The target is a bacterial DNA-binding transcriptional regulator of the MarR family: MTDSTAEAATPATGGPAKTARRSPNALELHTWRTFIETAEELRSALSGRLQAESGISSGDYAVMLALSEAEGRRLRSSELADHIGWERSRLSHHLGRMEKRGLLVREGCATDNRGAEITLTPVGSDAFRSASSPHLRAIRELFIDALTPEQLAAAGEIAEALQAKLRERAGGA

The starting design is a 73-residue minibinder: SEEEILRQAREAVQDLARENSFDKEEQATLLPAAIEALRQGASPFDFKQFVTKNGDPDAAEEKLAEFIAANGQ

The predicted pose of the binder on its target:
Amino acid sequence: MTDSTAEAATPATGGPAKTARRSPNALELHTWRTFIETAEELRSALSGRLQAESGISSGDYAVMLALSEAEGRRLRSSELADHIGWERSRLSHHLGRMEKRGLLVREGCATDNRGAEITLTPVGSDAFRSASSPHLRAIRELFIDALTPEQLAAAGEIAEALQAKLRERAGGA
Amino acid sequence: SEEEILRQAREAVQDLARENSFDKEEQATLLPAAIEALRQGASPFDFKQFVTKNGDPDAAEEKLAEFIAANGQ
């Protein structure tokens, strides 16, 4: 956050100094709106491409990726929710939709119902493998190829700065 | 306008389906809910967040009145 102070230099030419303002100026607001609106458009476009080319949702892909990267290729439902950043009720319902489509199974211990473990079926594993290449191509086409190498590096730095700020607000972990 | 509300409602439901794998019946449940929420002043973004947090279109529909009371007033 940037605040103007009384010590900011007053311009000799008479226009209002940017350092005297506390709210975003017009350029800052334009940058913010363009950033956030384009990010939403990009996310929607990528989800649309994933559905059109591979027949799975972005939520399906997030679950499949987390499972494919997990040790043993399995996670308890609570671990999966934490890993992908979803609320547990959202994940529970989404897993039900994936299970109904034959993409994964939820297995419990006969003597302990607590830690349902989630694994992909062979159908789910095949769907993930088939989706990965077209999805990576879409990311290249819509995000990576739109940027110069300097812009791509800057996008990473920008994301890290925003993450750090958001984690400050989350505080007490 | 009514035309803009309908367009935004359809887009919101389409986005939700692409994110959450909602089938045609679930989308049919969500469309009237989206239209009503937007008519009452909720934004498409807030509606999508509401549905996503509930995880299930039927559960979101059951809580729609509470959502509108909190966000349409």
């Amino acid at each position: 956050m940037t605040d103007s102070t009384a010590e900011a230099a007053t311009p000799a030419t008479g226009g209002p100094a940017k350092t005297a303002r506390r709210s975003p100026n017009a350029l800052e607001l334009h940058t913010w709106r363009t950033f956030i609106e384009t990010a939403e458009e990009l996310r929607s476009a990528l989800s649309g491409r994933l559905q059109a080319e591979s027949g799975i949702s972005s939520g399906d892909y997030a679950v499949m990726l987390a499972l494919s990267e997990a040790e043993g290729r399995r996670l308890r439902s609570s671990e999966l929710a934490d890993h992908i950043g979803w609320e547990r009720s959202r994940l529970s319902h989404h897993l039900g939709r994936m299970e109904k489509r034959g993409l994964l199974v939820r297995e419990g211990c006969a003597t302990d119902n607590r830690g349902a473990e989630i694994t992909l079926t062979p159908v789910g594993s095949d769907a993930f493998r088939s989706a990965s290449s077209p999805h990576l191509r879409a990311i290249r086409e819509l995000f990576i190829d739109a940027l110069t190498p300097e812009q791509l590096a800057a996008a990473g730095e920008i994301a890290e700065a925003l993450q750090a700020k958001l984690r400050e607000r989350a505080g007490g972990a | 306008s009514e035309e803009e509300i309908l367009r935004q409602a359809r887009e919101a439901v389409q986005d939700l389906a692409r994110e959450n794998s909602f089938d045609k019946e679930e989308q049919a449940t969500l469309l009237p809910a989206a239209i009503e929420a937007l008519r009452q002043g909720a934004s498409p973004f807030d509606f999508k967040q509401f549905v996503t947090k509930n995880g299930d279109p039927d559960a979101a529909e059951e809580k729609l009145a509470e959502f509108i009371a909190a966000n349409g007033q």

The site is mostly helical, covering target residues from E40 to Q51, S57 to D60, and an arginine-rich stretch from E87 to R101. The binder meets it with the end of helix 1, part of helix 3, and the loop after each. All structures and outcomes here are computed, not measured.

## Mutant 1: S21Y

Predicted binding deteriorates sharply after S21Y. Binder S21, in the loop after helix 1, hydrogen bonds to target S57, D60 and R101. With tyrosine, the binder has no reliable placement, probably because the ring cannot fit where the small serine sits.

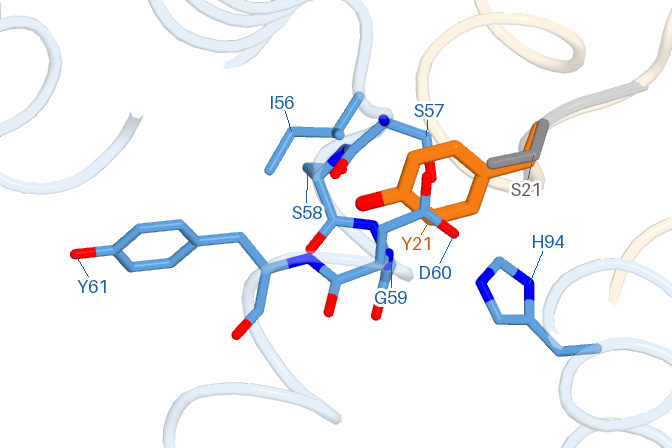
S21Y laid onto the earlier pose near target S57, D60 and H94, with the old side chain gray, the new one orange and target residues blue. Dashes in these pictures mark polar contacts in a single prediction; the text counts only contacts that most of the models share.

## Mutant 2: K53Q

Should K53Q be adopted, the target is expected to be held about as tightly. In binder helix 3, K53 has a backbone hydrogen bond with target S89, while glutamine only grazes target E87, S89 and R90. The lysine seems dispensable, but with nothing gained, it stays.

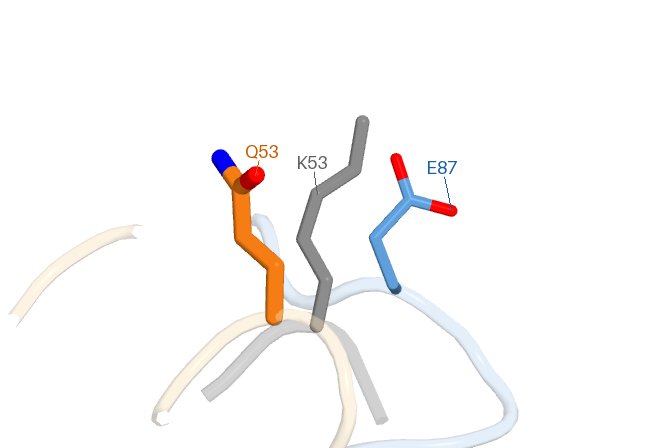
K53Q beside target E87.

## Mutant 3: S21Q

Honestly, the S21Q mutant looks like a big step backward in the predictions. Serine's hydrogen bonds again give way to an uncertain binding mode. Glutamine is polar too, so I infer that this position needs a short side chain as well.

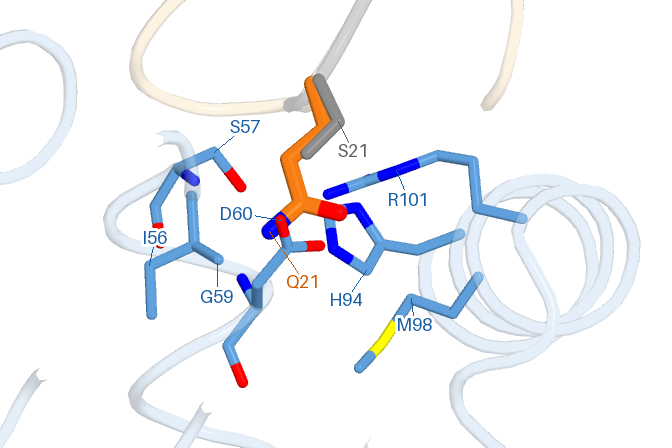
S21Q laid onto the earlier pose near target S57, D60 and R101.

## Mutant 4: N20A

Here's my read on N20A: a large loss in predicted affinity. Binder N20 ends helix 1 and has backbone hydrogen bonds with target H94 and R97. The alanine version cannot be placed reliably, so the cause is unclear, though the amide may help organize this junction.

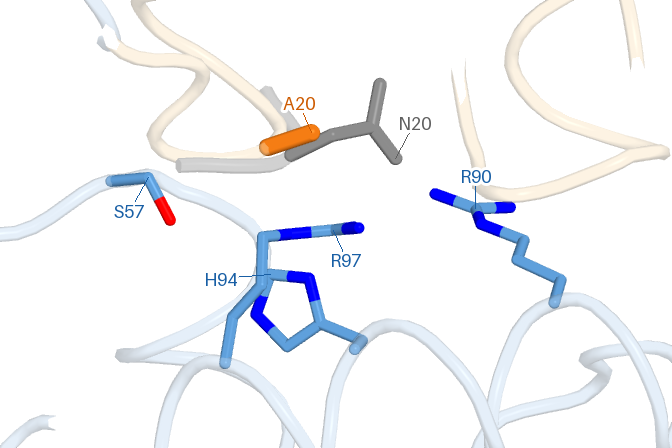
N20A among target S57, R90, H94 and R97.

## Mutant 5: R18T

Modelled binding weakens after R18T. This helix 1 position keeps its backbone-to-backbone hydrogen bond with target S58, but trades packing against target G48 for Q51. A short, beta-branched threonine may cover this surface poorly, and it is less comfortable in a helix.

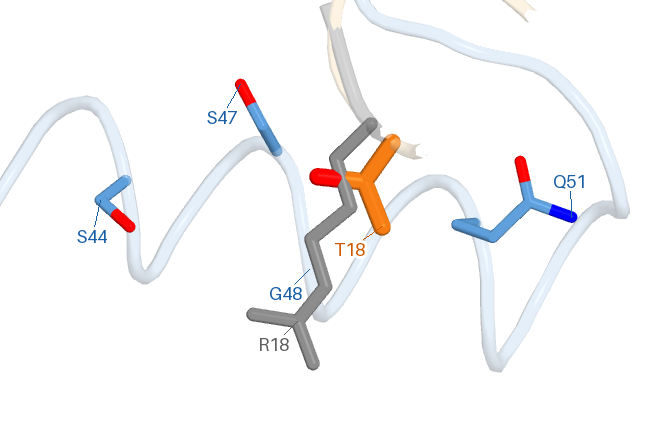
R18T facing target S44, S47, G48 and Q51.

## Mutant 6: R18H

With R18H, the target is predicted to be held much more tightly. Where arginine rests on target G48, histidine lies across target S47, G48 and Q51, keeping the backbone bond to S58. Glycine leaves a shallow patch on a helix, which plausibly suits a flat ring. R18H enters the working design.

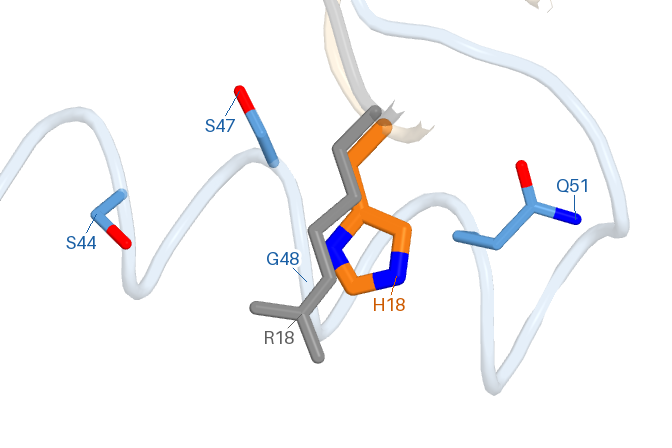
R18H facing target S44, S47, G48 and Q51.

## Mutant 7: T52I

The T52I mutant looks like a step backward in computed binding. Both side chains sit against target R90 from binder helix 3, so the contacts don't explain it. A bulkier, greasier group may be a poorer neighbor for that arginine.

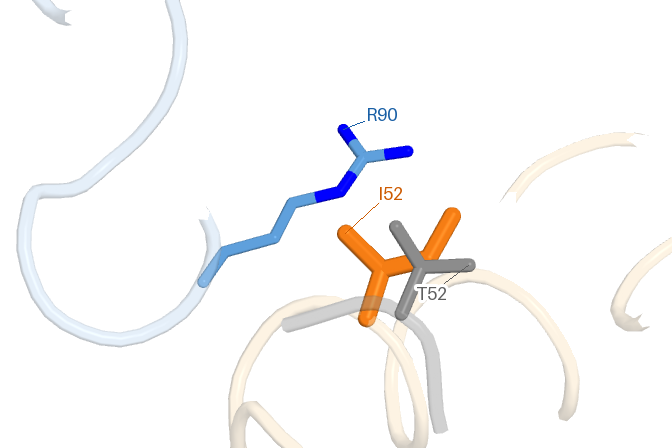
T52I beside target R90.

## Mutant 8: Q8R

My read on Q8R is no real difference in predicted affinity. Neither residue makes a lasting target contact from this part of helix 1, which probably explains the indifference. The working design keeps Q8.

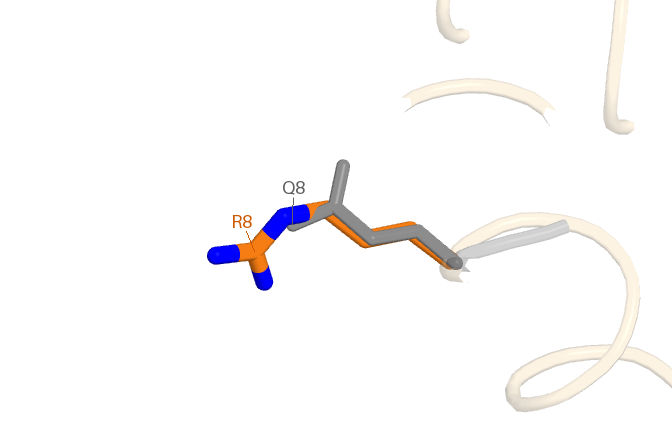
Q8R, with no target residue close enough to draw.

## Mutant 9: H18L

Computed binding deteriorates badly after H18L. Leucine keeps the contacts with target G48, Q51 and S58 but loses S47. Binder E19 also stops sitting close to the like-charged target E40, yet any relief is not enough. Of the residues tried at binder position 18, only histidine packs against target S47, suggesting that shape matters more than hydrophobicity.

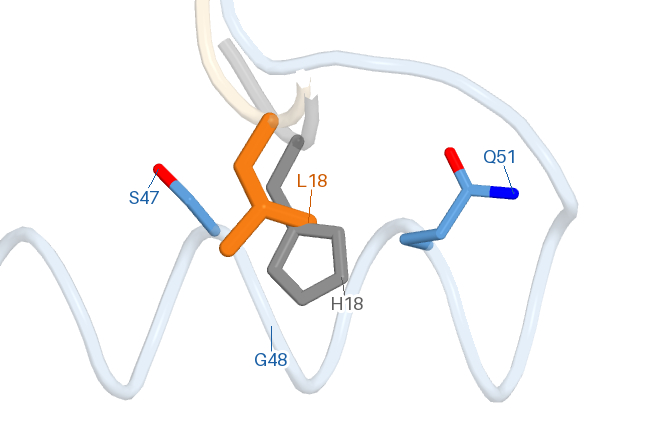
H18L facing target S47, G48 and Q51.

## Mutant 10: D56L

Should D56L be adopted, the expected hold on the target is far weaker. Binder D56, in the loop after helix 3, rests against target H93. Leucine merely brushes target R97, and binder G55 loses its backbone hydrogen bond to that arginine. An acidic residue may suit this basic surface better.

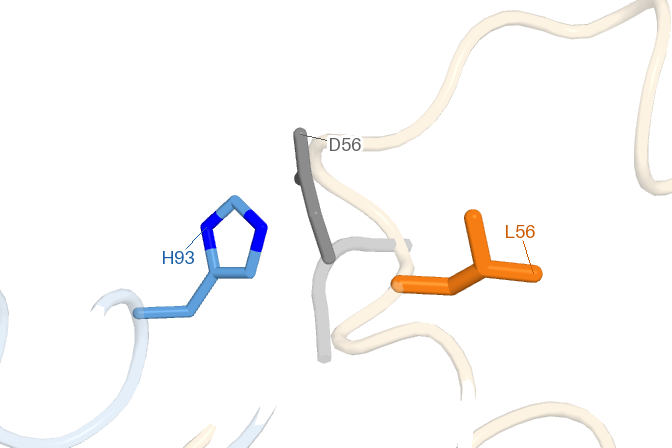
D56L near target H93.

## Mutant 11: E26D

Honestly, E26D looks like a major setback in the modelling. Binder E26, in helix 2, only skims target R97, yet shortening it by one carbon leaves no dependable bound arrangement. So light a contact hardly explains the result, though the reach of the charge may matter.

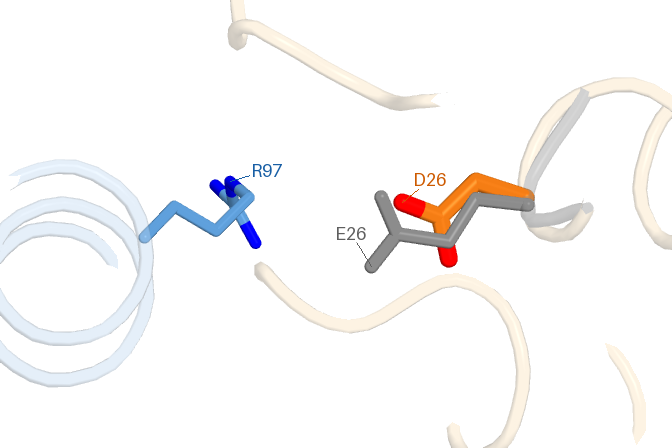
E26D laid onto the earlier pose near target R97.

## Mutant 12: N54L

Here's my read on N54L: a gain in predicted affinity. At the end of binder helix 3, a glancing contact with target H93 becomes a backbone hydrogen bond. Binder K53 also regains the backbone bond to target S89 seen in the starting design. Leucine favors helices more than asparagine does, so it may settle this turn against the target. N54L joins R18H in the working design.

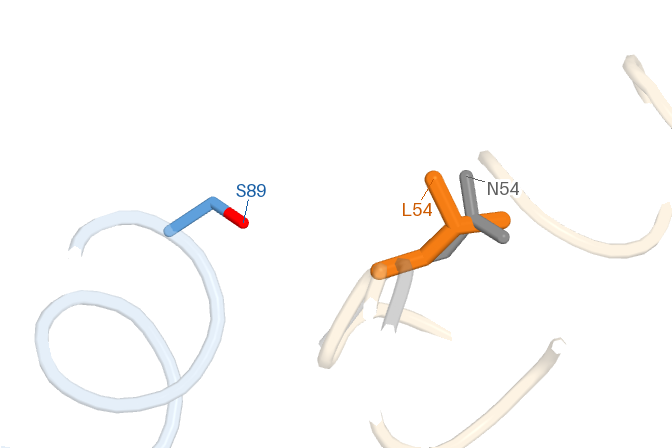
N54L near target S89.

## Mutant 13: D15H

Predicted binding declines after D15H. In helix 1, binder D15 hydrogen bonds to target S44 while sitting near the like-charged target E40. Histidine removes that charge pairing but only leans on S44, so the hydrogen bond seems worth more than the repulsion costs.

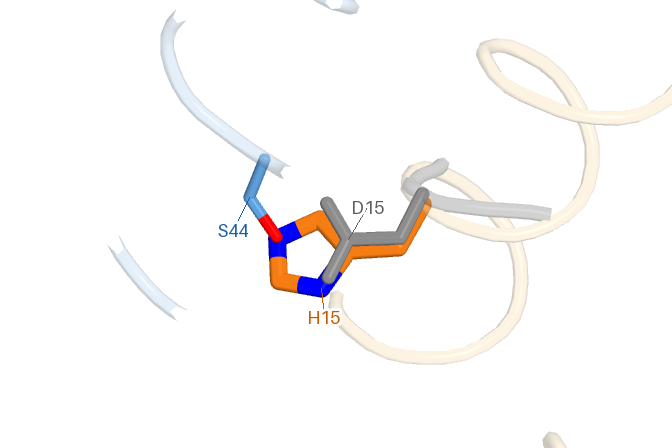
D15H beside target S44.

## Mutant 14: G55D

With G55D, the target is expected to be held far more weakly. Binder G55, just past helix 3, has a backbone hydrogen bond with target R97. Aspartate instead bonds to target S89, presses against S89 and R90, and approaches the negative E87.

Elsewhere, binder E19 gains salt bridges to target R43 and R90, and binder N20 bonds to target R90. However, binder K53 and L54 lose their backbone bonds to the target, and K53 comes off target E87. I suspect that unseating this turn, along with the charge repulsion, outweighs the new contacts.

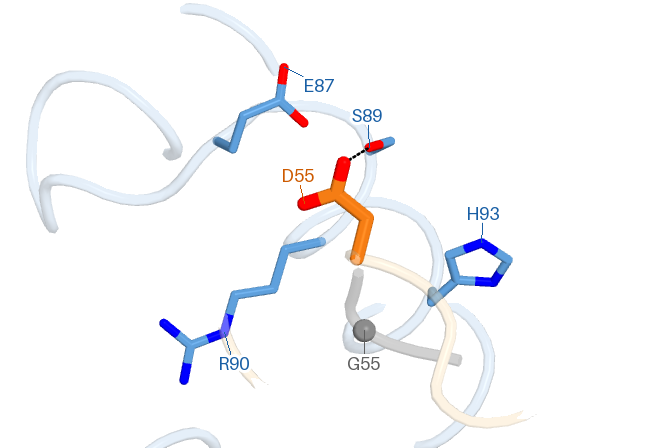
G55D among target E87, S89, R90 and H93.

## Mutant 15: D56L with L54 in place

On the updated working design, D56L again looks like a large step backward in predicted binding. This time leucine keeps the packing against target H93, and binder N20 gains a hydrogen bond to target R90. Lost contacts therefore cannot explain both D56L results. The missing charge or altered loop preferences are likelier causes.

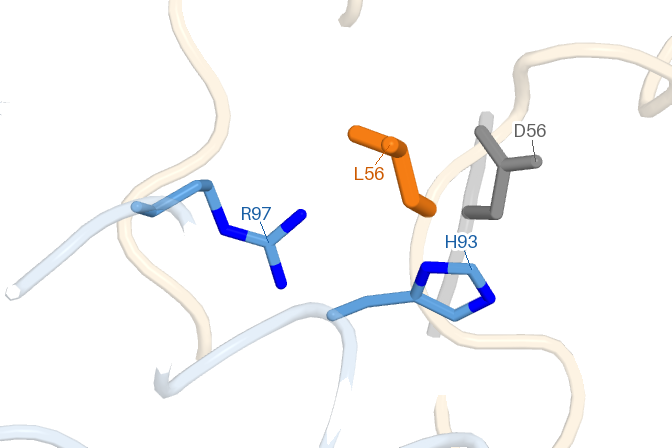
D56L near target H93 and R97.

## Mutant 16: T52S

My read on T52S is essentially unchanged computed affinity. Packing against target R90 gives way to a backbone hydrogen bond with it. Binder N20 gains a bond to target R90 and binder E26 a salt bridge to target R97, while binder K53 loses its bond to target S89. These shifts may cancel out, and T52 stays.

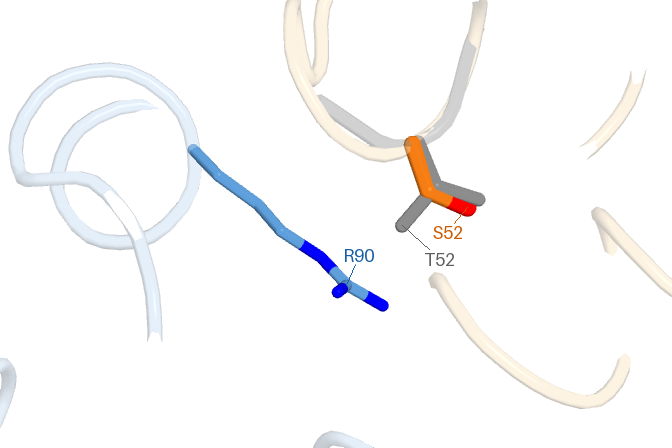
T52S beside target R90.

## The resulting design and what the target wants

The best design carries R18H and N54L and is predicted to bind far better than the start, with a confidently modelled interface: SEEEILRQAREAVQDLAHENSFDKEEQATLLPAAIEALRQGASPFDFKQFVTKLGDPDAAEEKLAEFIAANGQ

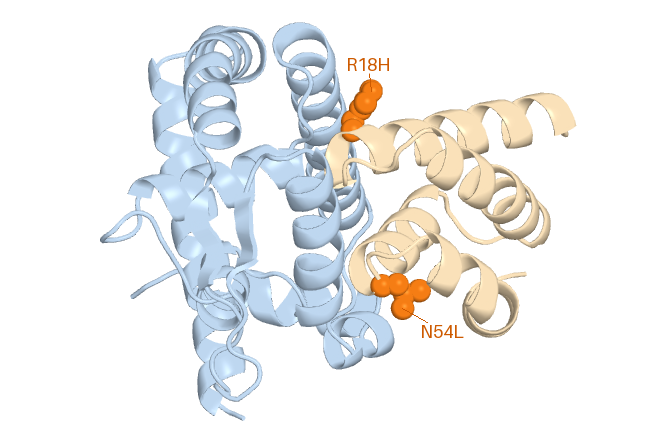
The final complex, with the target pale blue, the binder pale orange, and the R18H and N54L side chains as orange spheres.

Around binder helix 1, the predictions favor histidine at 18 to cover target S47, G48 and Q51, aspartate at 15 to bond with target S44, and asparagine at 20. Binder position 21 does best with a small serine linking target S57, D60 and R101. The backbones of binder H18 and E19 pair with those of target S58 and G59.

Around binder helix 3, they favor a small hydroxyl side chain at 52, then leucine at 54, glycine at 55 and aspartate at 56 against target H93 and R97. In helix 2, they prefer glutamate to aspartate at 26. Binder F22 rests on target R97 and binder K48 forms a salt bridge with target E40, but neither is varied here. Binder positions 8 and 53 tolerate the changes tried.

The predictions argue against bulk at binder position 21, threonine or leucine at 18, isoleucine at 52, aspartate at 55 and leucine at 56. Overall, they favor side chains that fit closely and preserve the backbone hydrogen bonds at both helix ends.